# Substitutions in a nanobody designed against a Klebsiella pneumoniae glycosyltransferase

The target is a glycosyltransferase from Klebsiella pneumoniae: MLDLEKILLILLENKSKIKRKIIFNIYGEGVLEKYIQGLKDRYRESIVVNIYGYVSDLSHIYKNNDLHIILSKDEAFGRVITEAMAFYMPTVCYDKGAFPEIIDDNINGVLSNSEENLALSIIYLENNFSVYRAMCLRAREKFLSKYESSIFVRNTLNVIDEALKNEV

The starting nanobody, numbered sequentially along its chain: QVQLQESGGGLVQPGGSLRLSCAASGSIFEENLMGWYRQTPGNQRELVATILDTGSTNYADSLKGRFTISRENAENTVYLQMNSLKPEDTAIYYCKYEGIDDDFLPYEYWGQGTQVTVSS

All structures and outcomes here are predictions from a computational model, and none has been tested at the bench.

## T50->G, L52->F, G99->A and L105->T

The first variant combines T50->G and L52->F in CDR2 with G99->A and L105->T in CDR3, and the predicted effect is negative. T50 hydrogen-bonds to target R138 and E141, which glycine no longer holds. F52 trades target A134 for L137 and E141, the pose shifts, and binder S56 loses its backbone hydrogen bond to target R138. The CDR3 substitutions make little contact, so CDR2 is the likelier cause. The starting design remains the incumbent.

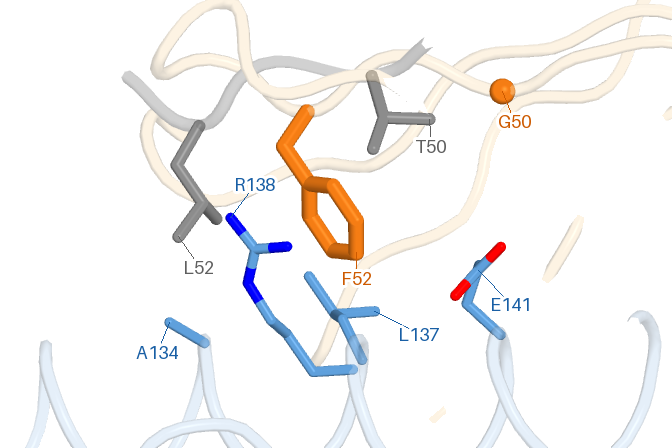
L52->F and T50->G beside target A134, L137, R138 and E141, with old side chains gray, new ones orange and target residues blue. Dashes in these pictures mark polar contacts in a single prediction; the description keeps to bonds found in a majority of the models.

## F104->R

F104->R in CDR3 is predicted to boost binding. The phenylalanine rests on target F129 and V168. In a shifted pose, the arginine lies against target Y132 and C136, forms a salt bridge with D66, and hydrogen-bonds to the backbone of Y62, N65, F87 and Y88. A guanidinium group suits a carboxylate surrounded by backbone carbonyls, which plausibly explains the gain in this pose. This variant becomes the incumbent.

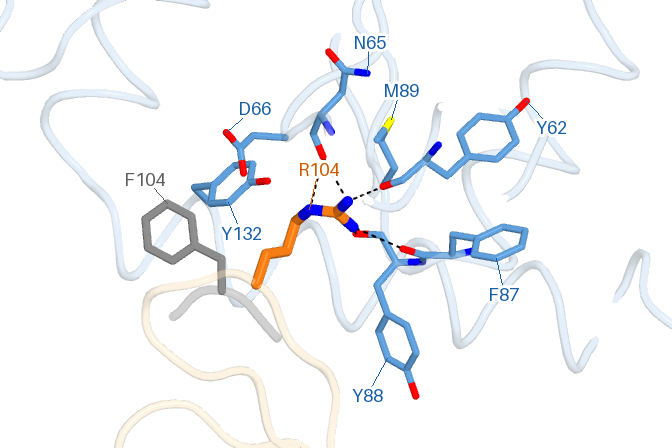
F104->R with target Y62, N65, D66, F87, Y88 and Y132.

## L52->Y

With L52->Y in CDR2, the nanobody is expected to be a much weaker binder. The leucine fits against target A134 and R138, whereas the tyrosine variant cannot be placed on the target with confidence. Since phenylalanine here also accompanies a loss, the site probably has too little room for an aromatic ring. L52 stays.

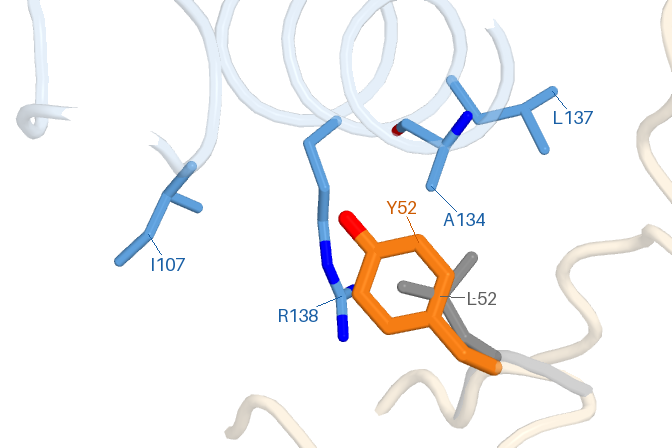
L52->Y, laid onto the incumbent's pose, near target A134, L137 and R138.

## S56->G, E98->K, G99->L and D101->N

Making S56->G in CDR2 together with E98->K, G99->L and D101->N in CDR3 gives a large predicted loss. In the incumbent, S56 hydrogen-bonds to target R138 and E98 to target Y88, while G99 and D101 only graze the surface. The variant has no reliable bound structure. The missing hydroxyl, the reversed charge or the bulk replacing a glycine could each contribute, and none of the four is kept.

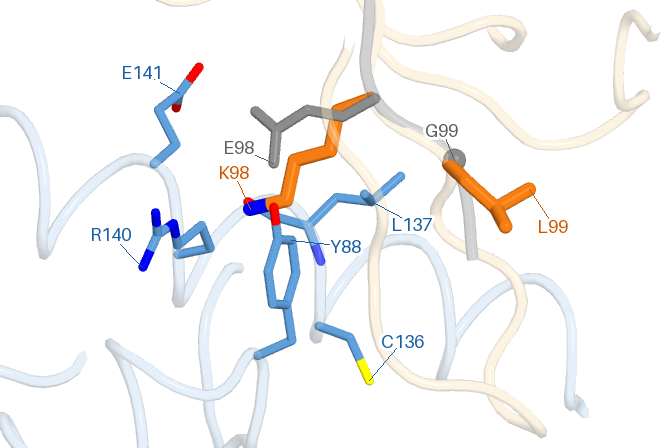
E98->K and G99->L, laid onto the incumbent's pose, near target Y88, L137 and R140.

## L105->N

L105->N in CDR3 leaves predicted binding essentially unchanged. Neither side chain holds a steady contact with the target, so swapping a hydrocarbon for an amide probably matters little. Neighbouring R104 picks up packing with target R20 and a salt bridge to target E126, without evident benefit. The incumbent stands.

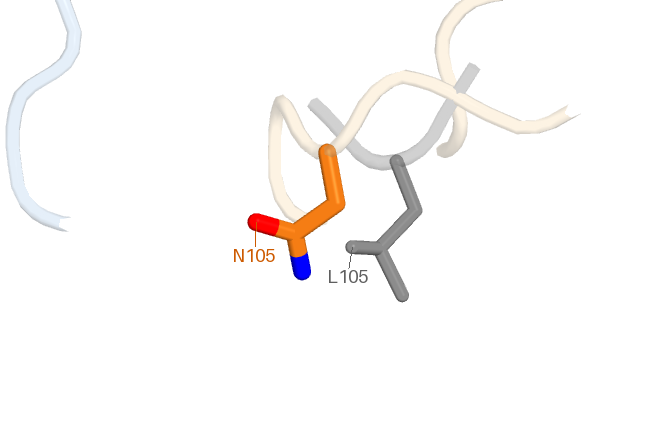
L105->N, with no target residue close enough to draw.

## N58->Y

The predicted effect of N58->Y in CDR2 is neutral. The asparagine touches and hydrogen-bonds to target E141, while the tyrosine leans on target S145 instead. Binder R104 again gains contacts with target R20 and E126. Either the new contacts offset the lost hydrogen bond or that bond is worth little. The incumbent keeps N58.

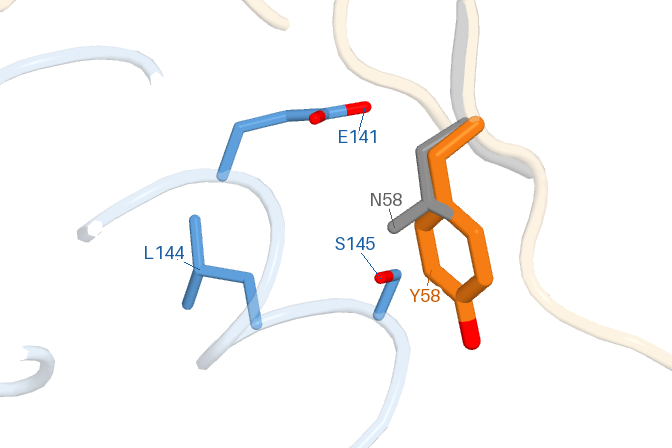
N58->Y near target E141, L144 and S145, with the old binder laid onto the new pose.

## L33->Y, T50->R, E98->W and D102->Q

L33->Y in CDR1, T50->R in CDR2, and E98->W and D102->Q in CDR3 are together predicted to diminish binding sharply. The original residues all work at the interface: L33 covers target L137 and E141, T50 bonds to target R138 and E141, E98 meets target Y88, and D102 pairs with target R133. No convincing complex emerges for the variant. Three larger side chains may crowd the target helix while the fourth removes a useful charge, but these effects cannot be separated. The incumbent is unchanged.

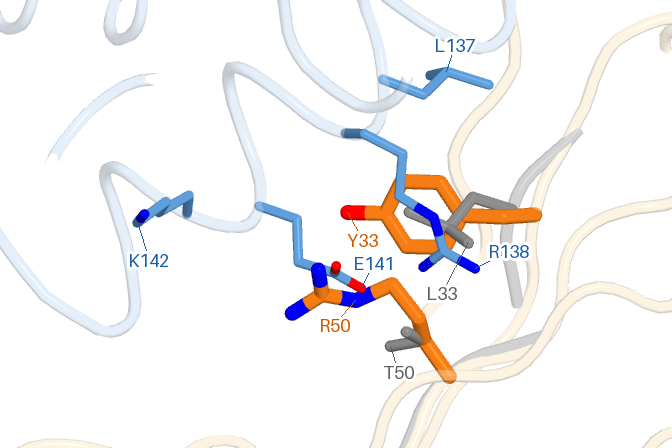
T50->R and L33->Y, laid onto the incumbent's pose, near target L137, R138, E141 and K142.

## E98->A

E98->A in CDR3 brings a predicted gain. The glutamate packs against and hydrogen-bonds to target Y88, whereas alanine only brushes Y88 and L137. However, binder E108 now hydrogen-bonds to that tyrosine, and framework Y37 reaches target L144. A small, neutral side chain may let the surrounding residues settle better, with E108 taking over the polar role. The new incumbent carries A98 and R104.

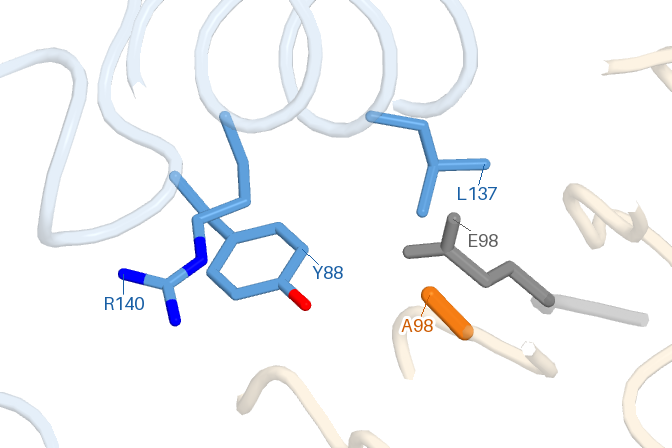
E98->A with target Y88, L137 and R140.

## N58->Q, I100->L, Y107->F and E108->Y

For N58->Q in CDR2 with I100->L, Y107->F and E108->Y in CDR3, the predicted effect is strongly negative. In the incumbent, I100 nestles among target Y88, R133, C136 and L137, and E108 joins a hydrogen bond to target Y88 with a salt bridge to R140. Binder N58 and Y107 touch target E141 and V168, respectively. The variant's placement is uncertain. Losing the acid and altering the branching at position 100 are reasonable suspects, though neither is isolated. All four are dropped.

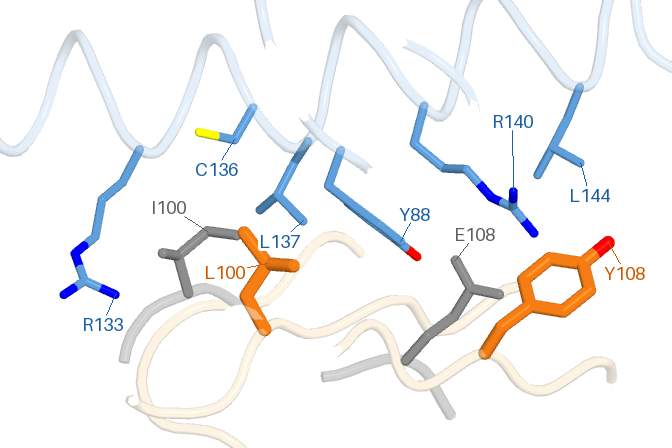
I100->L and E108->Y with target Y88, R133, C136, L137 and R140.

## L105->N alongside A98

Repeated on the incumbent carrying A98, L105->N makes no appreciable difference to predicted binding. Both leucine and asparagine merely skim target E167, consistent with a CDR3 position at the rim of the interface. L105 is retained.

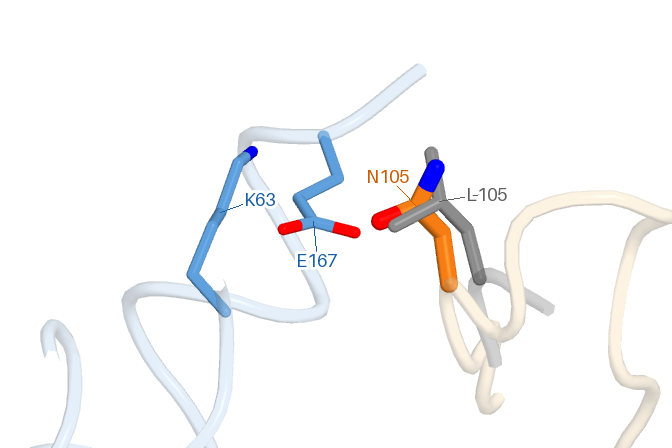
L105->N near target K63 and E167.

## E31->D, N58->D, R104->F and Y107->S

The variant with E31->D in CDR1, N58->D in CDR2, and R104->F and Y107->S in CDR3 is expected to be a stronger binder. D31 preserves the hydrogen bond to target S130 and the salt bridge to R133 on a shorter side chain. D58 still touches target E141, but a like-charge approach replaces the hydrogen bond.

By this stage R104 retains its salt bridge to target D66 but lacks its earlier backbone hydrogen bonds, so it may have become easier to replace. The restored phenylalanine lies on target F129, Y132 and R133. S107 gives up the tyrosine's contact with target V168, and binder D101 gains a backbone hydrogen bond to target R133. No single substitution can take the credit, and all four pass into the new incumbent.

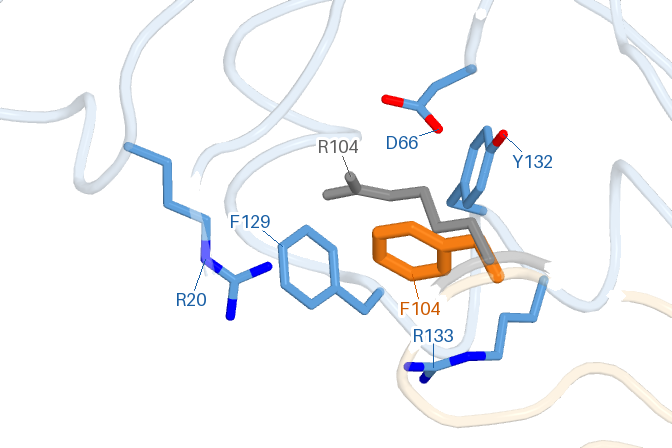
R104->F with target R20, D66, F129, Y132 and R133.

## F104->M

F104->M in CDR3 yields neither a predicted gain nor a loss. Methionine covers the same target residues as phenylalanine, F129, Y132 and R133. This suggests that the patch accepts a sizeable hydrophobic side chain without requiring a ring. The incumbent keeps F104.

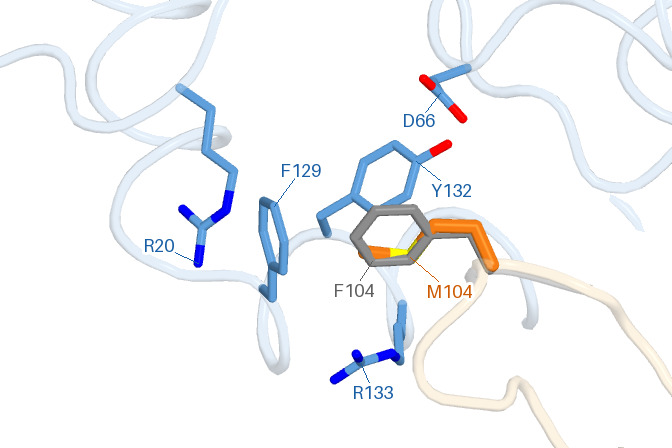
F104->M with target F129, Y132 and R133.

## L52->V, T57->Q, D58->K and D102->E

A large predicted loss follows from L52->V, T57->Q and D58->K in CDR2 with D102->E in CDR3. Leucine rests on target A134, L137 and R138, a surface the shorter valine hardly reaches. Position 57 stays marginal, and K58 forms no salt bridge with target E141 despite the complementary charge. E102 has a backbone hydrogen bond to target R133 in place of the salt bridge. Binder L33 and Y37 also lose their packing on target E141 and L144, respectively, suggesting a broadly loosened interface. The incumbent stays.

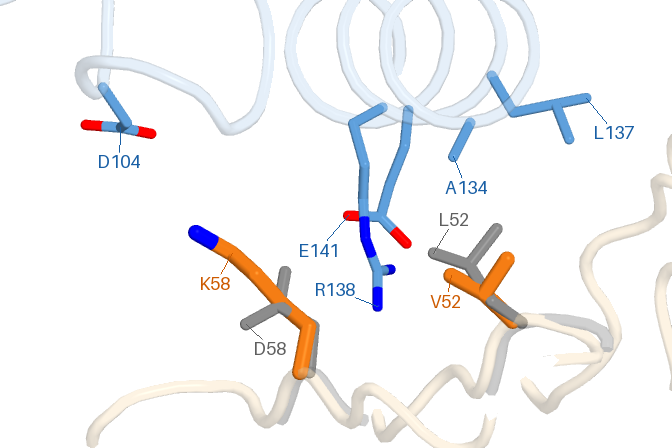
L52->V and D58->K with target A134, L137, R138 and E141.

## A98->Y, I100->R, F104->I and S107->V

Within CDR3, A98->Y, I100->R, F104->I and S107->V are jointly predicted to diminish binding greatly. A98 and I100 both sit against target Y88, S107 lies at its edge, and F104 covers the patch around target Y132. There is no trustworthy pose from which to read new contacts. A ring where alanine fits and a charge in the isoleucine's largely hydrophobic site are plausible causes. The variant is set aside.

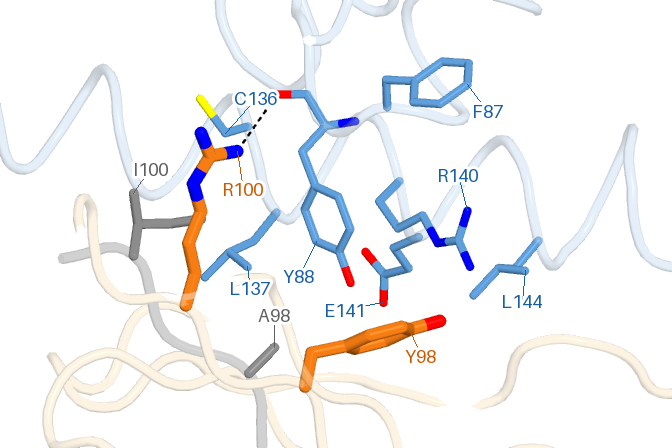
I100->R and A98->Y with target Y88, C136, L137 and R140.

## D58->N

The CDR2 reversion D58->N is predicted to bind about as well as the incumbent. Asparagine recovers the hydrogen bond to target E141 and removes the like-charge approach, so the contacts do not explain the lack of improvement. The result does suggest that N58->D contributes little to the earlier gain. D58 remains.

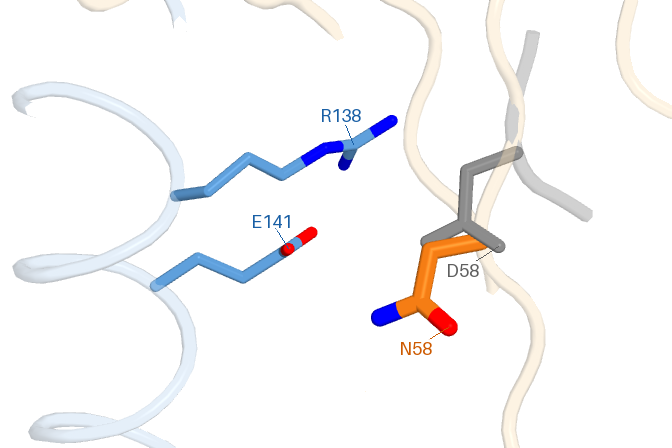
D58->N with target R138 and E141.

## N32->K

N32->K in CDR1 has a negative predicted effect. Both side chains make only glancing contact with target L137, and the differences appear elsewhere. Binder T50 loses its hydrogen bond and packing with target E141, which now meets binder Y37 and K96, and binder L52 comes off target A134. The lysine may therefore act indirectly, by disturbing how CDR2 sits. The incumbent keeps N32.

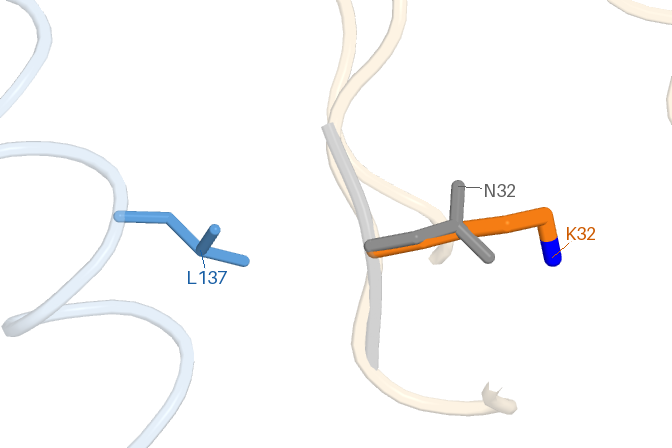
N32->K near target L137, with the old binder laid onto the new pose.

## K96->S, I100->K, S107->T and E108->S

With K96->S, I100->K, S107->T and E108->S, all in CDR3, the variant is expected to be a far weaker binder. S96 removes a positive charge near target R140. However, K100 keeps only target Y88 from the isoleucine's site, and S108 leaves that tyrosine and reduces the salt bridge with target R140 to a hydrogen bond. The pose shifts: T107 makes a backbone hydrogen bond to target Y88 and framework R45 pairs with target E148, while binder D31 loses target S130. The changes at 100 and 108 probably outweigh the new contacts, though neither is tested alone. The incumbent holds.

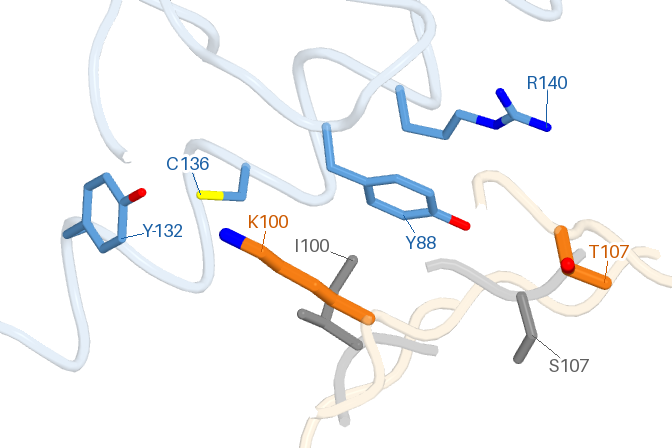
I100->K and S107->T near target Y88, Y132, C136 and R140, with the old binder laid onto the new pose.

## The design with E31->D, N58->D, E98->A and Y107->S

The best design overall carries these four substitutions, with position 104 back at phenylalanine, and is expected to be a much stronger binder than the start. Its interface is predicted with confidence.

Its sequence: QVQLQESGGGLVQPGGSLRLSCAASGSIFEDNLMGWYRQTPGNQRELVATILDTGSTDYADSLKGRFTISRENAENTVYLQMNSLKPEDTAIYYCKYAGIDDDFLPSEYWGQGTQVTVSS

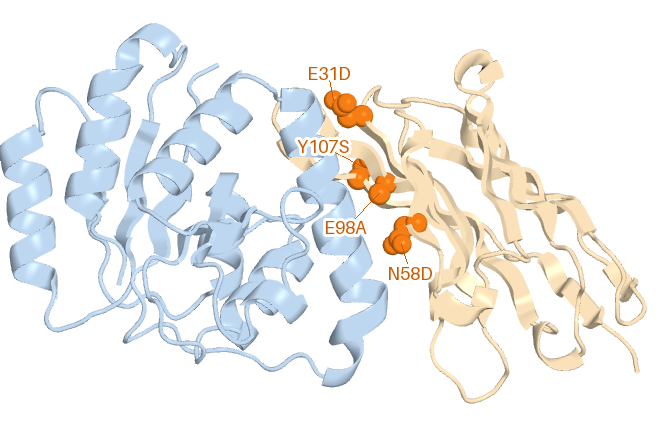
The whole final complex, with the target pale blue, the binder pale orange and side chains that differ from the start as orange spheres.

## What this target wants from a binder

The predictions favor closely fitted aliphatic side chains around target L137 and Y88: leucines at binder positions 33 and 52, isoleucine at 100 and a small alanine at 98. Around these, acids at 31 and 102 pair with target R133, E108 pairs with target R140, and the small hydroxyl residues T50 and S56 hydrogen-bond to target R138, with T50 also reaching target E141. Single substitutions support the choices at 52 and 98, while the others rest on contacts and combined changes.

Position 104 has two modelled options: phenylalanine or methionine against target F129 and Y132, or arginine reaching target D66. Position 58 tolerates asparagine, aspartate or tyrosine, and 105 takes leucine or asparagine equally well.

The predictions argue against tyrosine at 52 and lysine at 32 and, less directly, against bulk at 98, a positive charge at 100, replacing T50, or removing the acids at 102 and 108. They also caution against judging a residue by its own hydrogen bonds, since restoring one at 58 changes little and giving one up at 98 accompanies a predicted gain.